# Editing a minibinder against a DUF1772 domain-containing protein

The target is a DUF1772 domain-containing protein from Unionidae.

Target sequence: MKSIALADALKLGAVGCTGLFAGNAMYINLVDIPSKINLDIKFLLASWKDAFHRAKKIQGSLVVLGAACGYGAYYFEVPSNKCKMYLIASTAFLSLWPYTILFMFPDIEKLCENDCLEKREESWIRDKIRAWNTKHMFRTVVSIASFGAFTFALWVHG

Starting binder: DDDEYEEEKEDDKIFILSQGLIIQVIKLILIERLKEEDDEDSEEVIKLLLIFDLIMKYSVYKFISN

Predicted starting complex, target first:
């Protein structure tokens, strides 16, 4: 039985992290939000906030860990076998970090305010959650692309 | 509860900045490795990582300013 080199283990880590992220992201977009968007606004907002705080820890960690795995896979690979696709896919996956901060956090902060139900109309809150889900679809697509790129690189190049 | 909200917001800030620091360290190590390879493809990847680094720094600045 052949020992798994560190670089090979990190390639598997990159595939695993992007796959887990992509699966979770698809569930949020296609199952979770559509299934609850028409709930009474008090329950919708409470559910969204709780899910967001839990998911940010998981998805944030997967982005950093997955990118670190992909970069590490390149770093520790022997010179004759290095593949720059691991660098490109890692950077694409890691781009979700600044994307979330720049394009998603402003609305997230408004939705998470303690007095959101008191100062915002129900339709505003529901529309912001829909807008958040649309922006989240970009994260889903990029993570699927990164998962595909890592998987393809592993399959074809090794 | 205003105190609990402010503490949660501060915890989020620390979490994001910690992630930013980890990312920065990884990129610096990788850039040094790519410089050792000293070929045209490595130079292009270094340029990509440097541009991405600017985007990361800008996002942290915007996060802190808000």
């Amino acid at each position: 039985m052949k020992s798994i080199a560190l670089a090979d283990a990190l390639k598997l880590g990159a595939v695993g992290c992007t796959g887990l992220f992509a699966g979770n992201a698809m569930y949020i977009n296609l199952v979770d939000i559509p299934s609850k968007i028409n709930l009474d606004i008090k329950f919708l907002l409470a559910s969204w906030k709780d899910a967001f705080h839990r998911a940010k820890k998981i998805q944030g960690s997967l982005v950093v860990l997955g990118a670190a795995c992909g970069y590490g896979a390149y770093y520790f690979e022997v010179p004759s076998n290095k593949c720059k696709m691991y660098l490109i896919a890692s950077t694409a996956f890691l781009s979700l970090w600044p994307y979330t901060i720049l394009f998603m956090f402003p609305d997230i902060e408004k939705l998470c305010e303690n007095d959101c139900l008191e100062k915002r109309e129900e339709s505003w809150i529901r529309d912001k959650i829909r807008a958040w889900n649309t922006k989240h679809m970009f994260r889903t697509v990029v993570s699927i692309a990164s998962f595909g790129a890592f998987t393809f690189a592993l399959w074809v190049h090794g | 509860d205003d105190d609990e909200y402010e503490e949660e917001k501060e915890d989020d800030k620390i979490f994001i900045l910690s992630q930013g620091l980890i990312i920065q360290v990884i990129k610096l190590i990788l850039i040094e490795r790519l410089k050792e390879e000293d070929d045209e493809d490595s130079e292009e990847v270094i340029k990509l990582l440097l541009i991405f680094d600017l985007i990361m720094k800008y996002s942290v600045y915007k996060f802190i300013s808000n």

All structures and effects on binding described here come from computation, not from experiment.

## Step 1: L30M/L49I

Binder Leu30, in the first helix, rests against target Tyr71 and Leu87, and Leu49, in the second, also meets Tyr71. What happens with methionine and isoleucine in their places?

Result: The pair is predicted to be harmful. Met30 keeps Tyr71 but trades Leu87 for Tyr74, while Ile49 makes no lasting contact. Looser packing around Tyr71 may be responsible, though neither edit is tested alone.

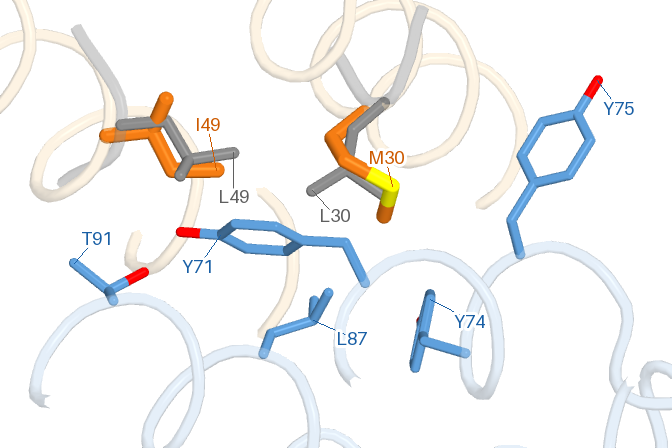
L30M/L49I near target Tyr71, Tyr74 and Leu87, with old side chains gray, new ones orange and target residues blue. Each close-up shows one of several predicted models, with close polar atoms joined by dashes; only those that persist from model to model count as bonds in the text.

## Step 2: E37A

Binder Glu37, in the first helix, lies against target Tyr74, hydrogen-bonds to it and forms a salt bridge with Lys84. Can alanine stand in?

Result: The prediction is that E37A is harmful. The binder cannot be placed reliably, plausibly because a methyl group supplies neither polar interaction.

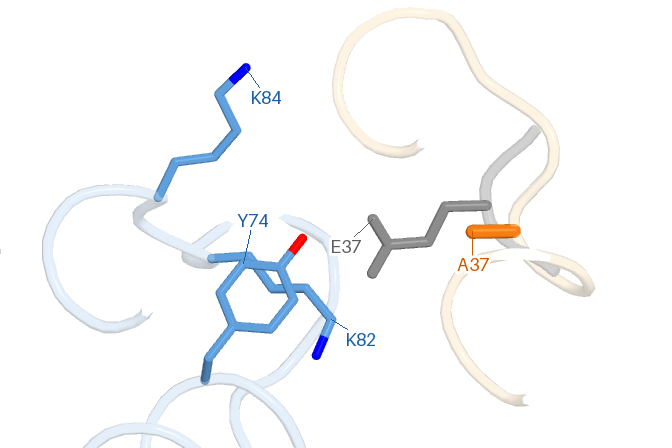
E37A beside target Tyr74, Lys82 and Lys84.

## Step 3: S42W

Binder Ser42, in the second helix, only grazes target Lys84. How does tryptophan fare here?

Result: It is predicted to be very harmful, leaving the binding geometry uncertain. The large ring may crowd Lys84, the partner of binder Glu37.

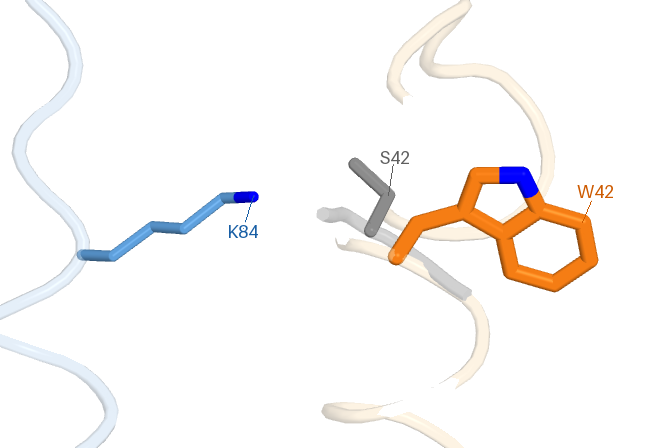
S42W beside target Lys84.

## Step 4: Y5L/S59R

Binder Tyr5 touches target Asn114, while Ser59, in the second helix, nestles against Pro98, Ile101 and Leu102. What do leucine and arginine do?

Result: Together they are predicted to be very harmful, and no dependable complex emerges. A long, charged arginine probably suits that nonpolar patch poorly, but losing Tyr5 may also matter.

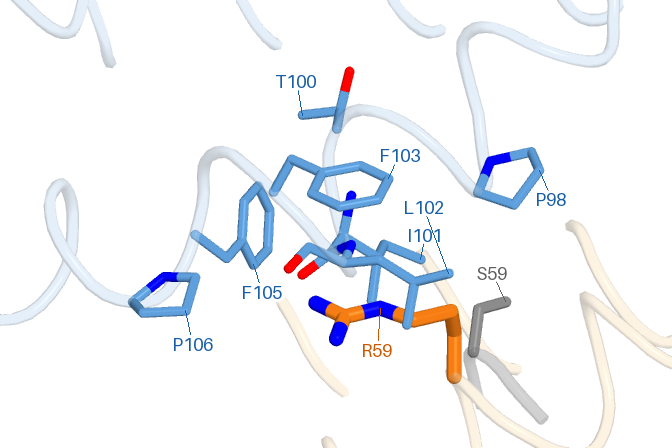
S59R, overlaid on the parent's pose, near target Pro98, Ile101 and Leu102.

## Step 5: E37I

Binder Glu37 still links target Tyr74 and Lys84. Can a branched, nonpolar isoleucine take over?

Result: This edit is predicted to be harmful, and the binder's placement is doubtful. As with alanine, the missing carboxylate is the likely cause, and greater nonpolar bulk does not seem to compensate.

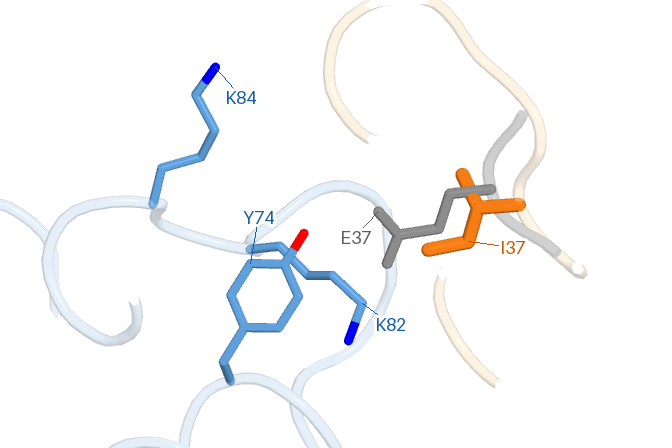
E37I beside target Tyr74, Lys82 and Lys84.

## Step 6: I16M

Binder Ile16, in the first helix, contacts target Trp97 and Phe105. What does a more flexible methionine change?

Result: A harmful effect is predicted. Met16 keeps Trp97 but meets Ile101 instead of Phe105. The compact isoleucine may fit better, though the contacts alone do not settle why.

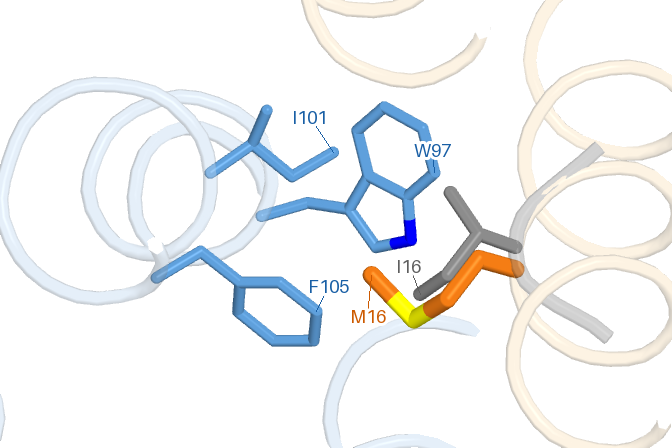
I16M among target Trp97, Ile101 and Phe105.

## Step 7: F52Y

Binder Phe52, in the second helix, lies across target Thr91, Leu94, Ser95 and Pro98. What does adding a hydroxyl do?

Result: Tyrosine is predicted to be very harmful, with no trustworthy model of the complex. The site may lack room for the hydroxyl, or bury it without a hydrogen-bond partner.

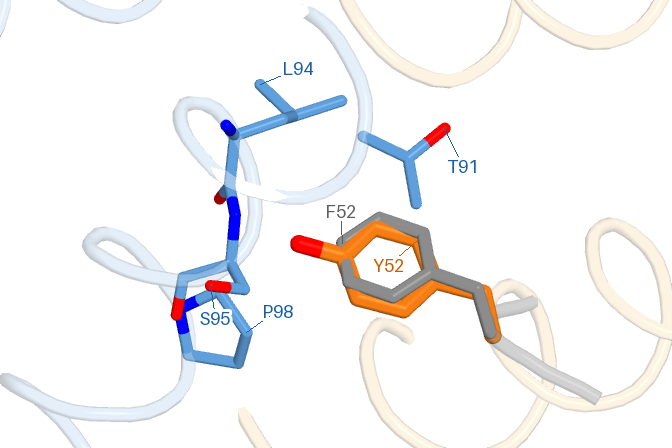
F52Y against target Thr91, Leu94, Ser95 and Pro98.

## Step 8: I29L

Binder Ile29, in the first helix, leans on target Tyr75. Does switching to its isomer, leucine, matter?

Result: I29L is predicted to be helpful and enters the parent sequence. Leu29 only brushes Tyr75, but binder Arg33 gains a hydrogen bond to that tyrosine, and binder Ile16 reaches target Ile101. The benefit may be indirect, perhaps aided by leucine's greater preference for helices.

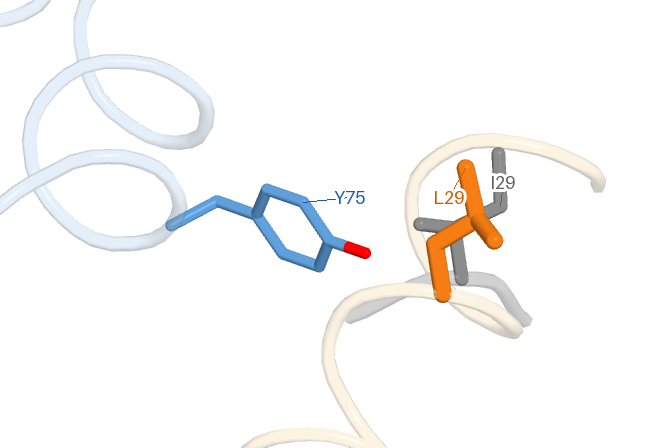
I29L beside target Tyr75.

## Step 9: F52M

Binder Phe52 covers target Thr91, Leu94, Ser95 and Pro98. How does methionine compare?

Result: The edit is predicted to be helpful and is carried forward. Met52 retains only Thr91 and Ser95, while binder Met56 picks up Leu94 and Leu30 picks up Tyr75. Binder Ile23 and Glu37 lose touch with target Trp97 and Lys82, respectively. Taken with the tyrosine outcome, this suggests a tight site where a slimmer chain lets the helices settle.

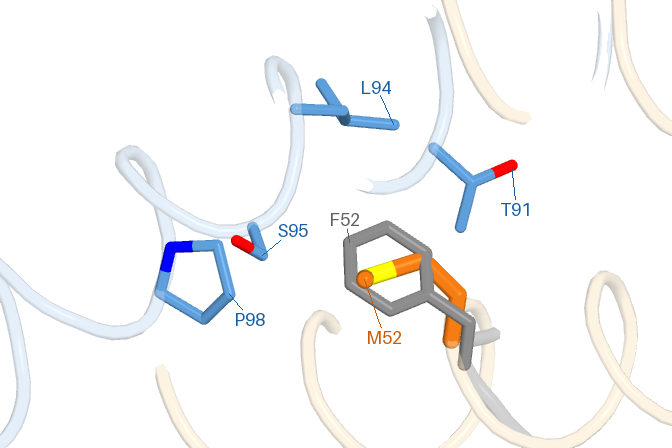
F52M against target Thr91, Leu94, Ser95 and Pro98.

## Step 10: E37N

Binder Glu37 retains its hydrogen bond to target Tyr74 and salt bridge with Lys84. Will a polar asparagine serve?

Result: Asparagine is predicted to be very harmful. It scarcely reaches Tyr74, and binder Ser42 loses a hydrogen bond to Lys84, which now pairs with binder Asp39. All three replacements suggest that position 37 needs glutamate's charge, and probably its reach.

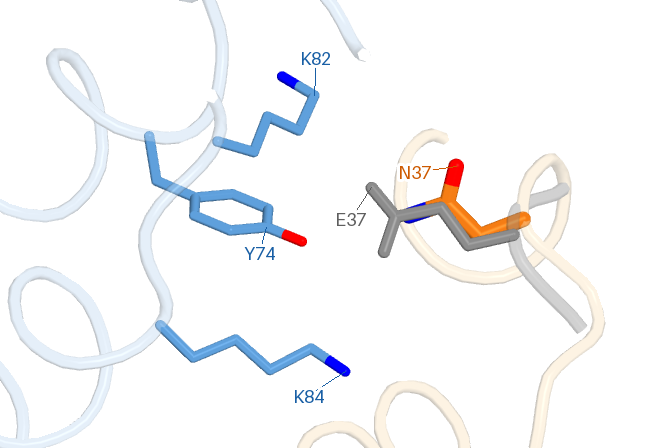
E37N beside target Tyr74, Lys82 and Lys84.

## Step 11: L34F/L48K

Binder Leu34 sits against target Tyr74 and Leu87, and Leu48, on the other helix, against Thr91. What follows from introducing phenylalanine and lysine?

Result: The combination is predicted to be very harmful, and the pose is unreliable. The ring could overfill its site, or the lysine could put charge where nonpolar packing is needed. The two effects cannot be separated.

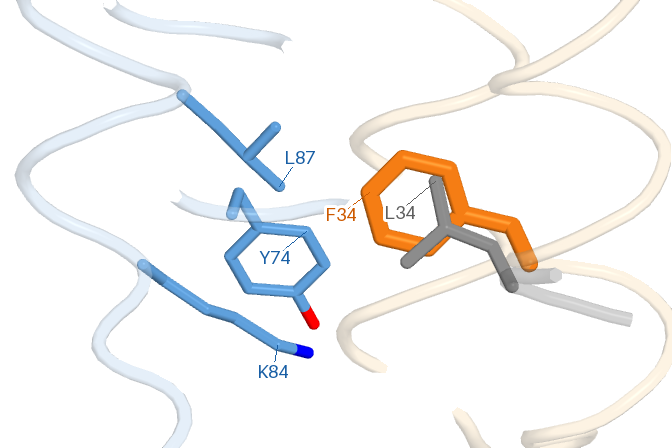
L34F near target Tyr74, Lys84 and Leu87.

## Step 12: I23M/D41E

Binder Ile23, midway along the first helix, touches target Val64 and Leu94, while Asp41, in the second, lies against Lys84. What do two longer side chains do?

Result: The pair is predicted to be helpful, and both edits join the parent sequence. Met23 keeps both contacts and adds Ala67 and Tyr71, while Glu41 stays against Lys84. Methionine filling spare space is a plausible explanation, but Glu41 may contribute too.

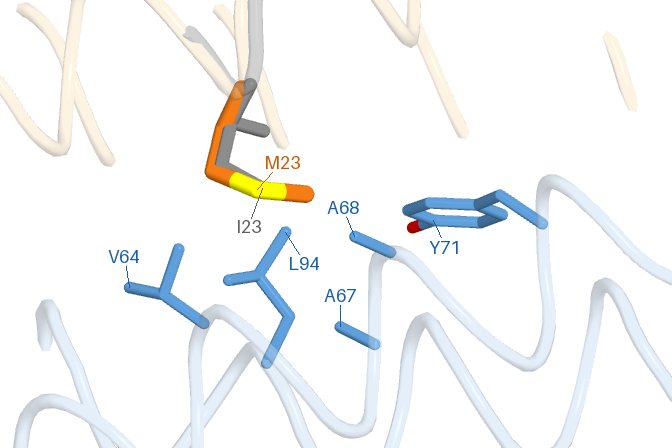
I23M among target Val64, Ala67, Tyr71 and Leu94.

## Step 13: D53I/V60A

In the binder's second helix, Asp53 has no persistent target contact and Val60 touches target Trp97. How do isoleucine and alanine fare?

Result: A very harmful effect is predicted, with no credible placement of the binder. Alanine may leave a gap beside Trp97, or Ile53 may disturb the binder itself.

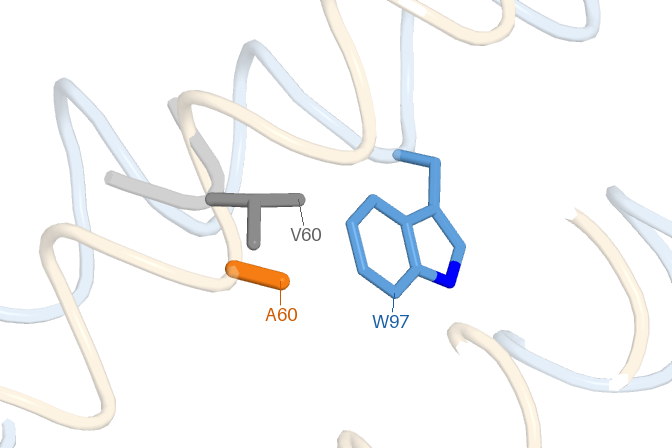
V60A beside target Trp97.

## Step 14: G20Y/S59A

Binder Gly20, in the first helix, is just within reach of target Trp97, and Ser59 meets Pro98, Ile101 and Leu102. What comes of tyrosine and alanine?

Result: The pair is predicted to be harmless but offers no clear gain, so it is not kept. Tyr20 rests on Trp97, Ala59 preserves serine's contacts, and binder Leu29 sits closer to target Tyr75. Extra contact, it seems, need not improve predicted binding.

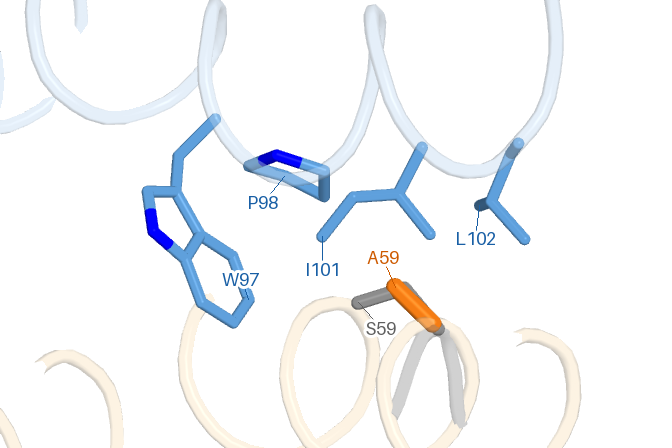
S59A near target Trp97, Pro98, Ile101 and Leu102.

## Step 15: R33K/S59A

Binder Arg33 lies on target Tyr75 and hydrogen-bonds to its side chain and backbone, close to the similarly charged Lys82. Ser59 faces Pro98, Ile101 and Leu102. What if they become lysine and alanine?

Result: These edits are predicted to be harmless, and the parent sequence stands. Lys33 still touches Tyr75, losing the hydrogen bonds but avoiding Lys82, which may even out. Binder Asp2 gains a hydrogen bond to target Asn114. Ala59 again keeps its contacts, suggesting that the serine hydroxyl is dispensable.

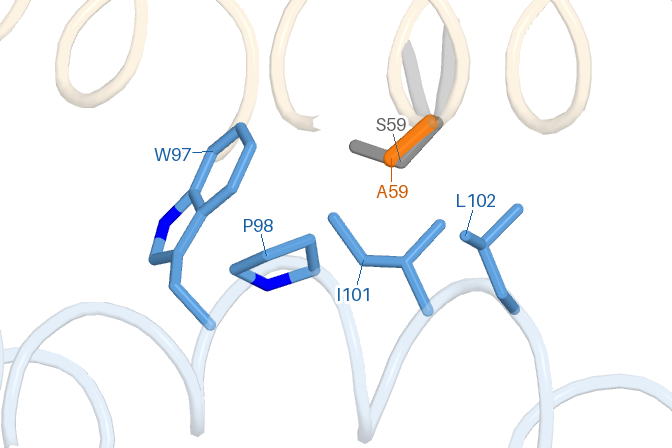
S59A near target Trp97, Pro98, Ile101 and Leu102.

## Step 16: V25G/L30I

Binder Val25 makes no sustained target contact, while Leu30 meets target Tyr71, Tyr75 and Leu87. What is the effect of glycine and isoleucine?

Result: The prediction is a harmless, roughly neutral change, which is not adopted. Gly25 stays off the target and Ile30 keeps all three contacts, probably because it resembles leucine. Elsewhere, binder Arg33 touches target Lys82, and binder Asn66 loses its hydrogen bond to Glu109.

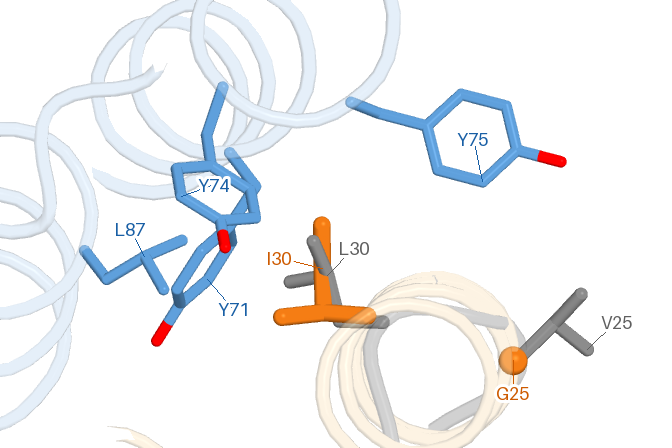
V25G/L30I, with target Tyr71, Tyr74, Tyr75 and Leu87.

## The resulting design

The best design comes from step 12 and carries I23M/I29L/D41E/F52M. It is predicted to bind far better than the starting binder, with a confidently modelled interface.

Final binder: DDDEYEEEKEDDKIFILSQGLIMQVIKLLLIERLKEEDDEESEEVIKLLLIMDLIMKYSVYKFISN

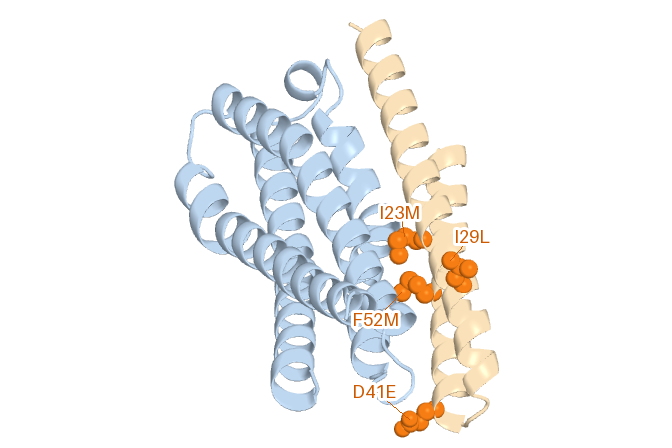
The whole final complex, with the target pale blue, the binder pale orange and side chains that differ from the start as orange spheres.

## What this target wants from a binder

The predictions favor two helices presenting closely fitted nonpolar side chains. Binder positions 23, 26, 30, 34 and 49 cover the target surface around Tyr71, Tyr74 and Leu87, with methionine at 23, leucine or isoleucine at 30, and leucine at 34 and 49. Binder Ile16, Met56, Val60 and Phe63 cover the region around target Trp97, Ile101 and Phe105. Methionine is preferred to either aromatic tried at 52, leucine to isoleucine at 29, and a small serine or alanine suits 59.

Among polar contacts, the predictions most clearly favor binder Glu37, linking target Tyr74 and Lys84. Binder Glu8 and Asp12 pair with target Lys56, and Gln19 hydrogen-bonds to Trp97, though these positions are untested.

The models argue against removing the charge at 37, or placing tryptophan at 42, tyrosine at 52 or methionine at 16. With less certainty, since the evidence comes from paired edits, they also discourage a ring at 34, positive charge at 48 or 59, and a smaller side chain at 60.